User: I want to learn what makes an antibody better against this target, one mutation at a time. Residues are numbered sequentially along each chain shown.
The target, a cupin domain-containing protein from Flavobacteriales: MKVKKNPKTQLLSEGKVFKNLKMMAEANTIGPKHLSVEESVLVILKGKAVLKINDKEYALEVGETKIIPGGIEHYLEIIEDTEAIHIMPVDNKIKILIE
The starting Fv, VH and VL: VH: EVQLQESGPSLVKPSQTLSLTCSVTGDSVSNRSWSWIRKFPGNKLEYMGYIRYNGDTYYHPSLKSRISITRDTSKNQYYLQLNSVTTEDTATYYCASFSGSVWGAGTTVTVSS VL: DIVLTQSPATLSVTPGDSVSLSCRASQSVIAFLHWYQQKSHESPRLLIKYATVLHSGIPSRFSGSGSGTDFTLSINSVETEDFGMYFCQQDLYETTTFGGGTKLEIK

Predicted starting complex, target first:
Amino acid sequence: MKVKKNPKTQLLSEGKVFKNLKMMAEANTIGPKHLSVEESVLVILKGKAVLKINDKEYALEVGETKIIPGGIEHYLEIIEDTEAIHIMPVDNKIKILIE
Amino acid sequence: EVQLQESGPSLVKPSQTLSLTCSVTGDSVSNRSWSWIRKFPGNKLEYMGYIRYNGDTYYHPSLKSRISITRDTSKNQYYLQLNSVTTEDTATYYCASFSGSVWGAGTTVTVSS
Amino acid sequence: DIVLTQSPATLSVTPGDSVSLSCRASQSVIAFLHWYQQKSHESPRLLIKYATVLHSGIPSRFSGSGSGTDFTLSINSVETEDFGMYFCQQDLYETTTFGGGTKLEIK
């Protein structure tokens, strides 16, 4: 069982519509299951992760992007030390789901 | 430079509708998302809601049944309506940019008979 | 709703002292924690965004730290203009909430 651990998050830039966050996560960790109100974009800069949505898995490697739909429960499983950019609306909100 | 100024009544009777205007200068009201925030006696802040650059709104759940935030791009203003007020709605009301980087001066509204 | 508990409620200091103000969240807000200052008869002023990022125009004596549930606003060598109320705010979850505030006052 991989360790549950929140990724580190750092604001990179913020405009009128979008904010860009750097996400850094350690290998062999699992982020919290959650959903966001708005659609967002995840861009992998380094490492390898698996995005889990509705019992489906999406492997994400360097240079790959994924649109994460708003209102859909998901979480990340981190395979290698991963750095990513998460692009979202400035007013995006999340809901952490208790399991 | 973006500036915000609240206007509206300073006294409202219970059960009436509180209506406030925020006048925006230095940017178009449709270029950003804008918030209403209030400060109660005793220094407690409550985030009431916001209107997005595209006109969509988001409201605090406790207010959702009686709050409305709208805008008028031709006047470069956005508005707060709060229905069915009680004395518990007595507060200083602020308009602010969504990011919190710019605030109006605030307007104090008292709800009493 | 996420409760933000600020402590102490009041902090009395002499100008030149260095101080730390605490904000504790009832559950993790990751780094989505912001700090505001409000002086008497003024509007709130954004100091720190995303726990650690100093807002444009804010003096470097202000800094923020923490993540998850425990956050600190630090003022290195308090100046007379710094007295007033300090609020933390989280905006990660659907309902945005503020802490109850810390009053920084002259000893």
How does the starting design sit?

Model: Everything here, structures and outcomes alike, is computed; no binding has been measured. In the model, VL covers a greasy patch on the target. F32 lies against the target's L21, Y50 and K49 meet its L11, and K49 also forms a salt bridge with its E14. The third VL loop, CDR-L3, runs beside the target's K93–I96 stretch. VH works the charged edge: R52 pairs with the target's E38 and D91, while D27 pairs with its K16. One oddity is VH R32, which sits near that same K16, positive beside positive.

User: Start in CDR-L3. VL E94 lies against the target's V37. What does E94S do?

Model: It is strongly favored by the calculation, so S94 is carried forward and this mutant becomes the current lead. E94 had set a charged side chain against a greasy valine. S94 instead pairs backbone to backbone with the target's I96. The whole pose shifts too: VH F98 gains a backbone hydrogen bond to the target's K93, while VH R52 gives up its salt bridge with the target's D91. Removing a poorly matched charge probably helps, but with so much moving, that is only part of an explanation.

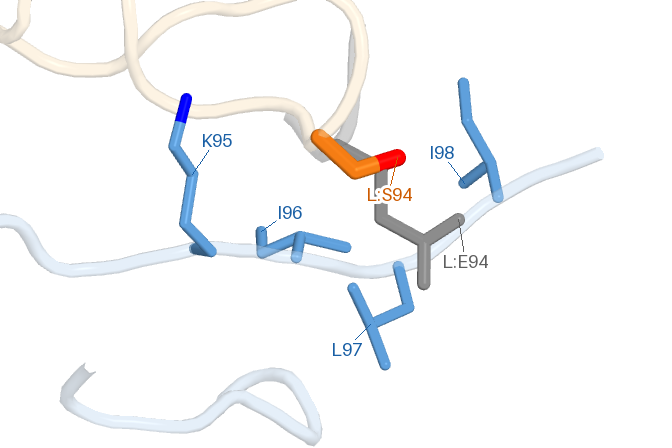
VL E94S near the target's K95, I96, L97 and I98, with the old side chain in gray, the new one in orange and the target's residues in blue. Dashes in these pictures mark polar contacts in a single prediction; some don't hold up in repeat predictions, and the text doesn't count them.

User: Now VH R32, in CDR-H1. In the current lead it makes only slight contact with the target's D91. What about R32L?

Model: This one is strongly disfavored by the calculation, and R32 stays. L32 rests against the target's K16, and the pose shifts again. VH Y53 loses its contact with the target's E38, and F98 loses its backbone bond to K93, although R52 regains its salt bridge with D91. Leucine has nothing to offer a lysine's charge, but R32 was doing little itself, so the contacts don't really account for so large a drop.

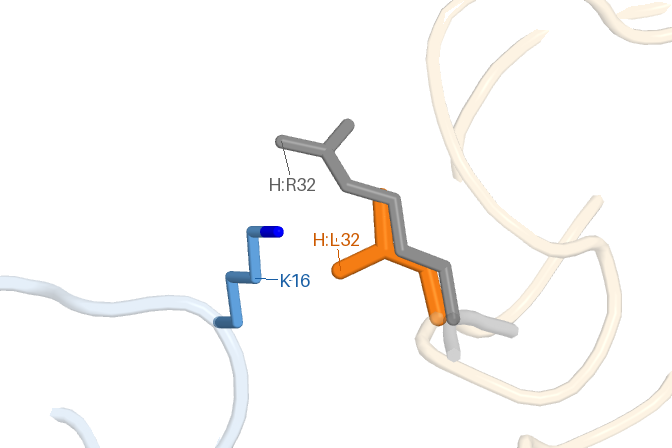
VH R32L beside the target's K16.

User: Next, a double mutant, VH S33N + VL D91Y. S33 is in CDR-H1 and D91 in CDR-L3. What were they doing, and what happens?

Model: The pair is strongly disfavored by the calculation, and neither mutation is kept. In the current lead, the backbone of VH S33 bonds to the target's D91. VL D91 forms a salt bridge with the target's K93, and its backbone bonds to K95. The mutant's modelled pose is too uncertain to show what replaces these contacts. Losing a negative charge beside lysines is a plausible cost, but this mutant alone can't divide the blame between the two mutations.

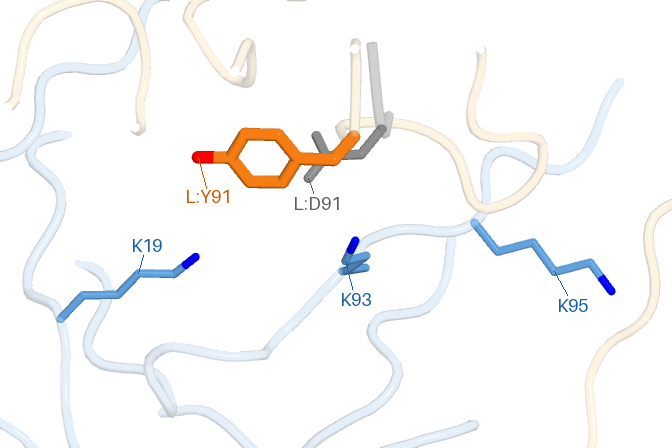
The VL D91Y half of the double mutant, near the target's K19, K93 and K95.

User: VL K49 is a framework residue, outside the binding loops, yet it touches the target's L11 and E14. What about K49F?

Model: K49F is disfavored by the calculation, so the lysine remains. F49 still lies against both L11 and E14, but the salt bridge with E14 is gone. VH S99 picks up a hydrogen bond to the target's D91, evidently not enough to compensate. The likely reason is that an aromatic ring can cover L11 but can't answer E14's negative charge.

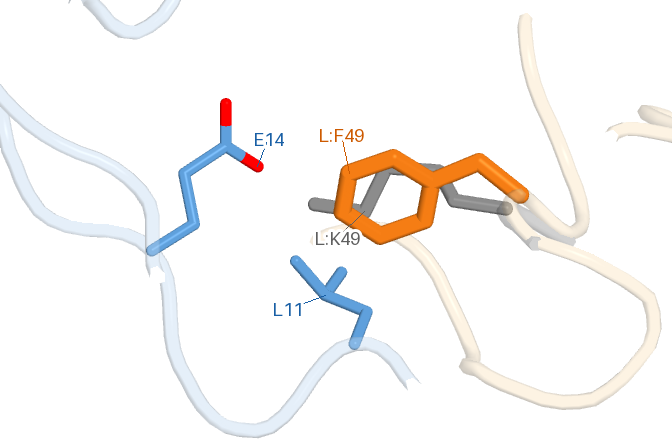
VL K49F between the target's L11 and E14.

User: In CDR-L1, VL I30 sits against the target's N6 and P7. Would a polar side chain suit it, as in I30Q?

Model: The calculation disfavors it, and I30 stays. Q30 keeps N6 and P7 and even reaches T9, where the backbone of neighboring VL A31 also gains a hydrogen bond. Across the interface, though, VH R52 loses its salt bridge with the target's E38. Glutamine may simply be a poorer match for the proline than a greasy side chain, but the distant loss could matter as well.

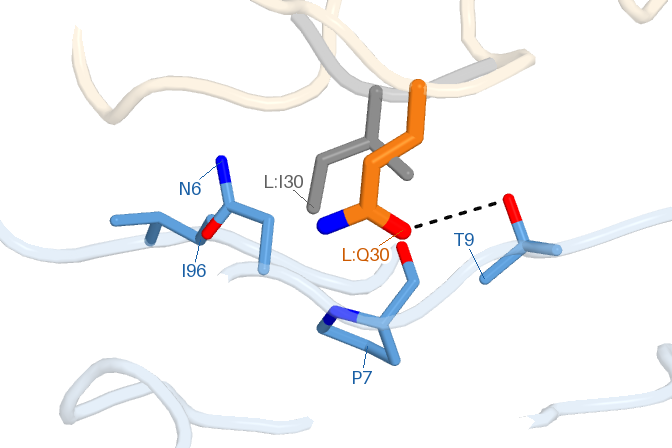
VL I30Q near the target's N6, P7, T9 and I96.

User: Another double mutant: VH R32F + VL Y93R. Y93 is in CDR-L3, against the target's I96 and I98. How does it fare?

Model: It is strongly disfavored by the calculation, and the current lead is unchanged. Y93 had covered those two isoleucines while its backbone bonded to the target's K95. No dependable pose emerges for the mutant, so its new contacts can't be read. Arginine would bring positive charge to a greasy spot near a lysine, a likely problem. Still, R32 changes at the same time, and the two effects aren't separated.

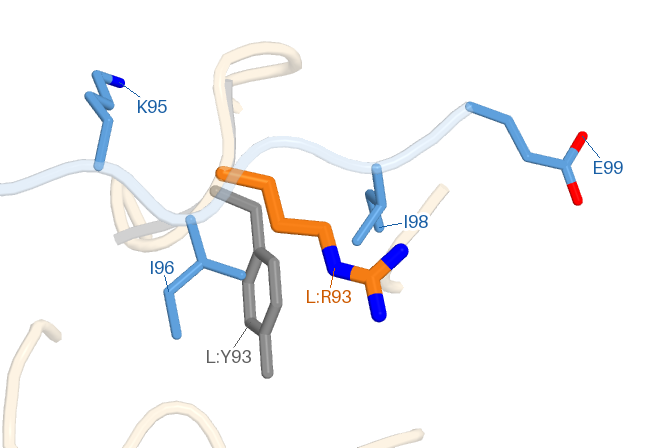
The VL Y93R half of the double mutant, near the target's K95, I96, I98 and E99.

User: Can we isolate VL D91Y, leaving VH S33 alone?

Model: Yes, and on its own it is strongly disfavored by the calculation, so D91 stays. The aspartate's salt bridge with the target's K93 and its backbone bond to K95 are again replaced by a pose too uncertain to interpret. Tyrosine carries no negative charge to offer K93, which is the probable reason. So D91Y is enough to spoil the earlier pair; what S33N does by itself remains unknown.

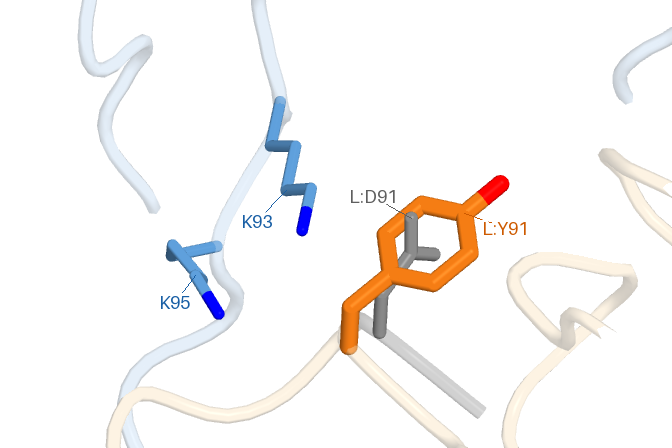
VL D91Y alone, near the target's K93 and K95.

User: Next door, VL L92 touches the target's I96 and pairs with it backbone to backbone. What if the side chain grows, with L92F?

Model: L92F is strongly disfavored by the calculation, and L92 is retained. Oddly, the listed contacts are the same: F92 still touches I96 and keeps the backbone pairing. They don't explain the result. A bulkier ring may fit badly in a tight space, but that is a guess from size alone.

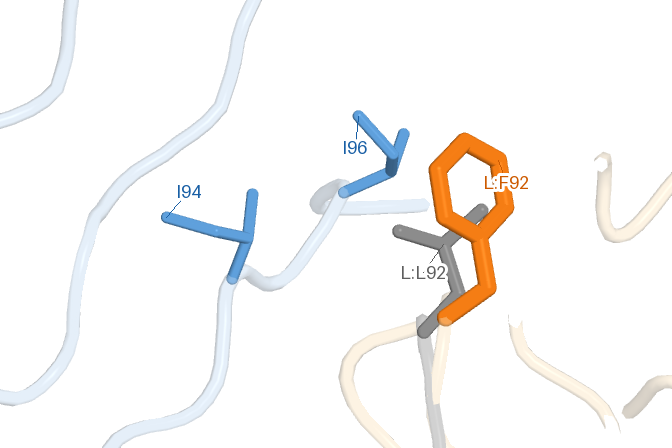
VL L92F near the target's I94 and I96.

User: VL F32, in CDR-L1, lies against the target's T9, L21 and I94. What does stripping it back with F32G do?

Model: The calculation strongly disfavors it, and the phenylalanine stays. G32 keeps no lasting contact with the target. Here the contacts and the outcome agree: glycine has no side chain with which to cover L21 and I94, so a greasy part of the interface is probably left open.

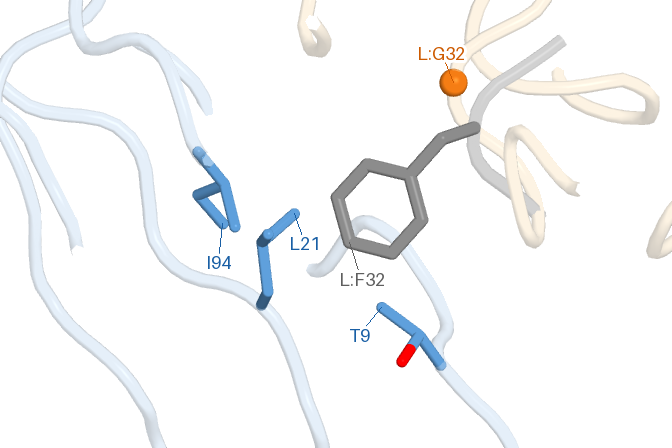
VL F32G near the target's T9, L21 and I94.

User: Back to VL I30. If glutamine changes the polarity, I30L keeps it greasy. Does that work?

Model: I30L is disfavored by the calculation too, so I30 stays. L30 still touches the target's N6 but loses P7. Since leucine is as greasy as isoleucine, shape probably matters here as well as polarity.

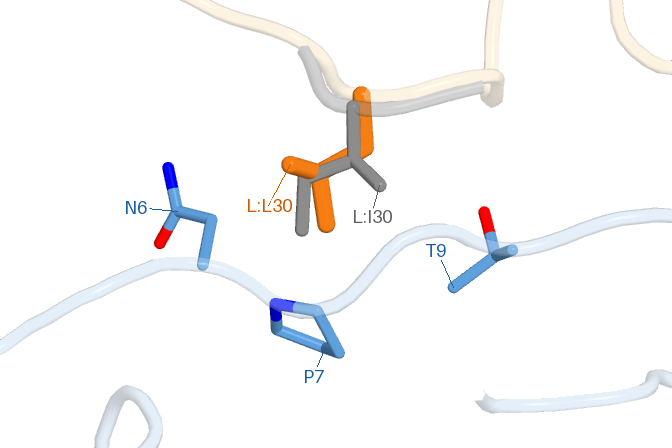
VL I30L near the target's N6, P7 and T9.

User: And VL L92 with a smaller side chain, L92V?

Model: That is disfavored by the calculation, though less severely than L92F, and L92 remains. V92 makes its backbone pairing and its side-chain contact with the target's I94 instead of I96, while VL I30 now reaches I96. Both a larger and a smaller greasy residue score worse in the predictions, which suggests that leucine's size suits this spot.

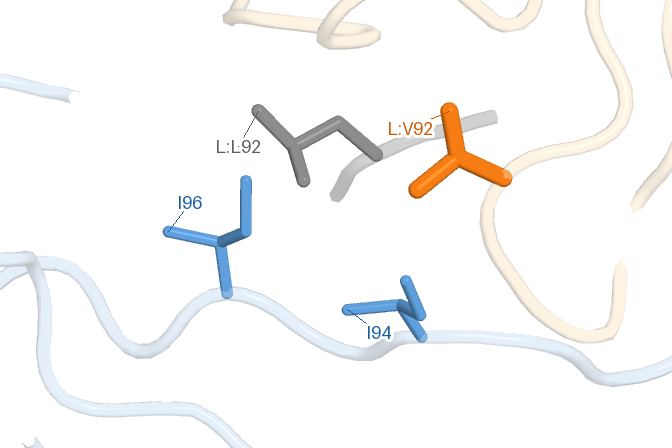
VL L92V near the target's I94 and I96.

User: Over to VH. Y53, in CDR-H2, touches the target's E38 and hydrogen-bonds to it. What about Y53H?

Model: Y53H is favored by the calculation and is carried forward, so the current lead now has both VL S94 and VH H53. The contacts look the same before and after: H53 also touches E38 and hydrogen-bonds to it. They don't show where the gain comes from. One possibility is that histidine can carry a positive charge, which would suit a glutamate.

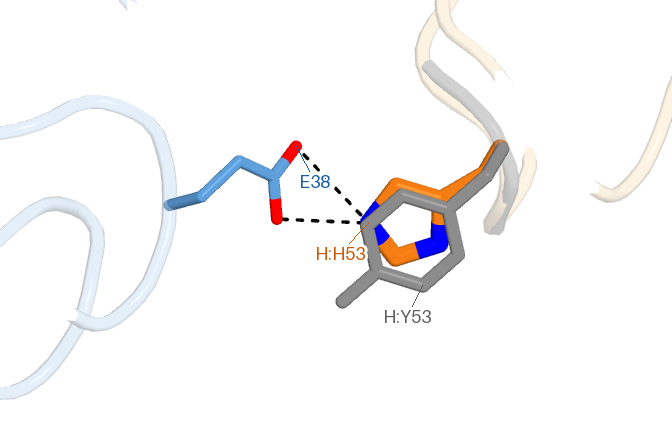
VH Y53H beside the target's E38.

User: Return to VL S94, which pairs with the target's I96 through its backbone and touches L97. Does S94N add anything?

Model: The calculation is neutral on it, so S94 stays in the current lead. N94 keeps both contacts, and its side chain adds a hydrogen bond to the backbone of the target's I98. The extra bond doesn't translate into a predicted gain, perhaps because a polar group gives up water to make it.

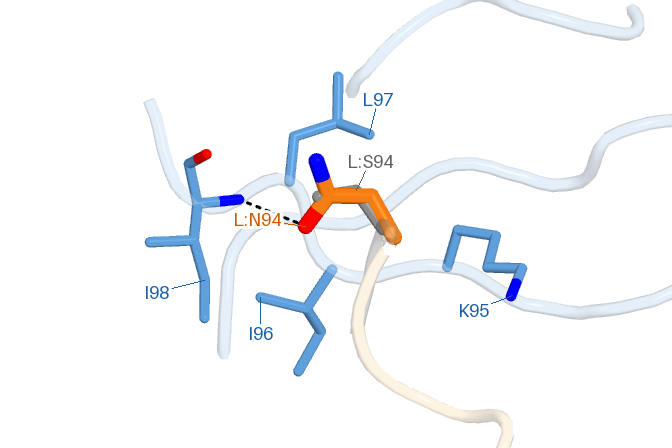
VL S94N near the target's K95, I96, L97 and I98.

User: VL Y50, in CDR-L2, covers the target's L11 and L21 and hydrogen-bonds to its K19. What about Y50R?

Model: Y50R is strongly disfavored by the calculation, and Y50 stays. The mutant has no pose reliable enough to read. The chemistry offers a likely reason: arginine puts a positive charge where the target already has K19, and gives up an aromatic ring that covered two leucines.

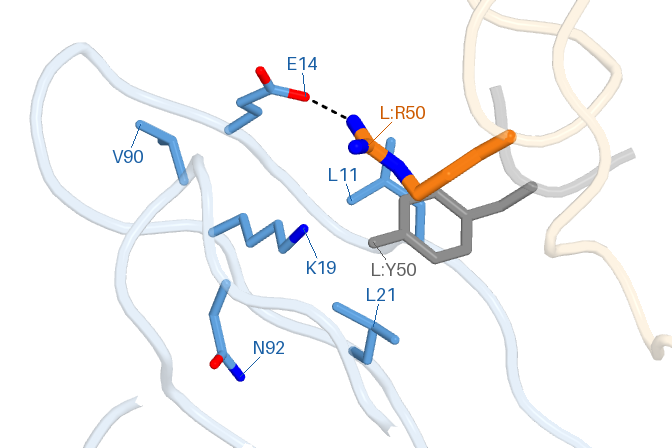
VL Y50R near the target's L11, E14, K19, L21, V90 and N92.

User: VL F32 once more, this time keeping the ring: F32Y?

Model: It comes out neutral by the calculation, so F32 is kept. Y32 touches the same three target residues, T9, L21 and I94. Set beside F32G, this suggests that the aromatic ring is what counts, and that the added hydroxyl neither helps nor hurts much.

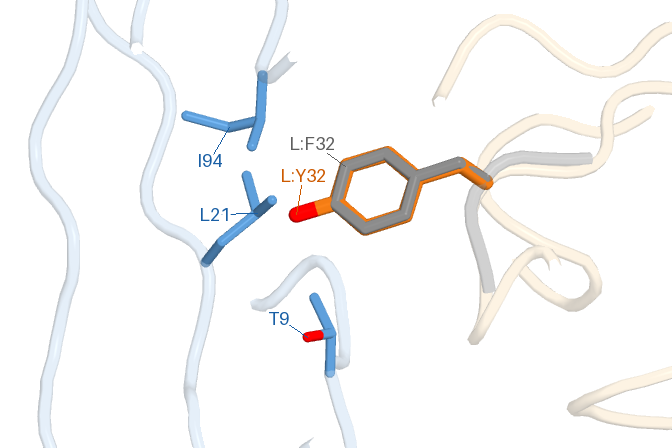
VL F32Y near the target's T9, L21 and I94.

User: Now a pair in CDR-L3, VL S94N + T96D. T96 hydrogen-bonds to the target's K95. What does the double mutant do?

Model: The pair is favored by the calculation, and both mutations are carried forward. D96 forms salt bridges with the target's K93 and K95. N94 keeps its pairing with I96, bonds through its side chain to the backbone of I98, and gains a backbone bond to K95. In exchange, VL D91 loses its salt bridge with K93, and Y93 its backbone bond to K95. S94N alone was neutral, so the new negative charge between two lysines probably matters, but T96D was never tried by itself.

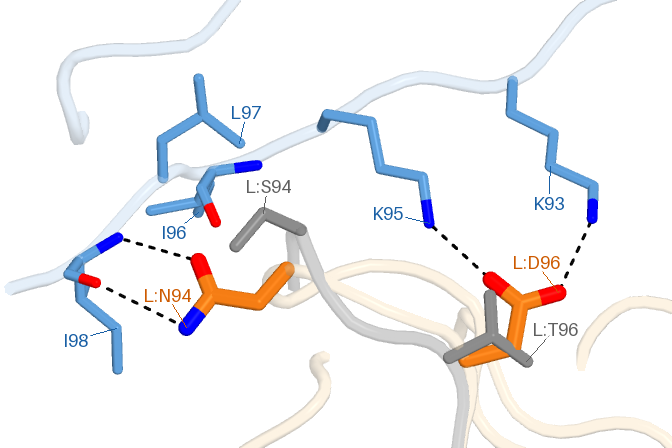
VL S94N + T96D near the target's K93, K95, I96, L97 and I98.

User: So where does that leave the design?

Model: This last mutant is the overall best, and the calculation strongly favors it over the start. It differs by VH Y53H and VL E94N + T96D.
The best design, VH and VL: VH: EVQLQESGPSLVKPSQTLSLTCSVTGDSVSNRSWSWIRKFPGNKLEYMGYIRHNGDTYYHPSLKSRISITRDTSKNQYYLQLNSVTTEDTATYYCASFSGSVWGAGTTVTVSS VL: DIVLTQSPATLSVTPGDSVSLSCRASQSVIAFLHWYQQKSHESPRLLIKYATVLHSGIPSRFSGSGSGTDFTLSINSVETEDFGMYFCQQDLYNTDTFGGGTKLEIK

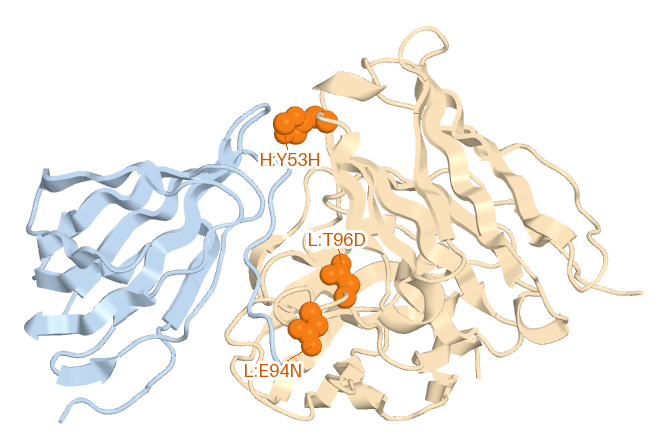
The whole complex, with the target in pale blue, the binder in pale orange and the side chains that differ from the start as orange spheres.

User: What does this target want from a binder?

Model: The predictions favor matching two kinds of surface. For the greasy patch, keep an aromatic ring at VL 32, where phenylalanine and tyrosine do equally well and glycine fails. Keep Y50 over L11 and L21, and avoid arginine there, beside K19. Isoleucine at VL 30 and leucine at VL 92 each outdo both replacements tried, so fit seems to matter as well as greasiness. Y93 covers I96 and I98, though its one replacement was tested only alongside a change at VH R32.

For the charges, put negative groups near the target's K93 and K95: VL D91 should stay, and D96 looks helpful, though it was tested only together with N94. Put positive or hydrogen-bonding groups near its acids: VL K49 for E14, and VH R52 and H53 for E38. At VL 94, avoid glutamate; small or polar serine and asparagine are both accepted. Leave VH R32 alone, since leucine there is strongly disfavored, for reasons the contacts don't make clear.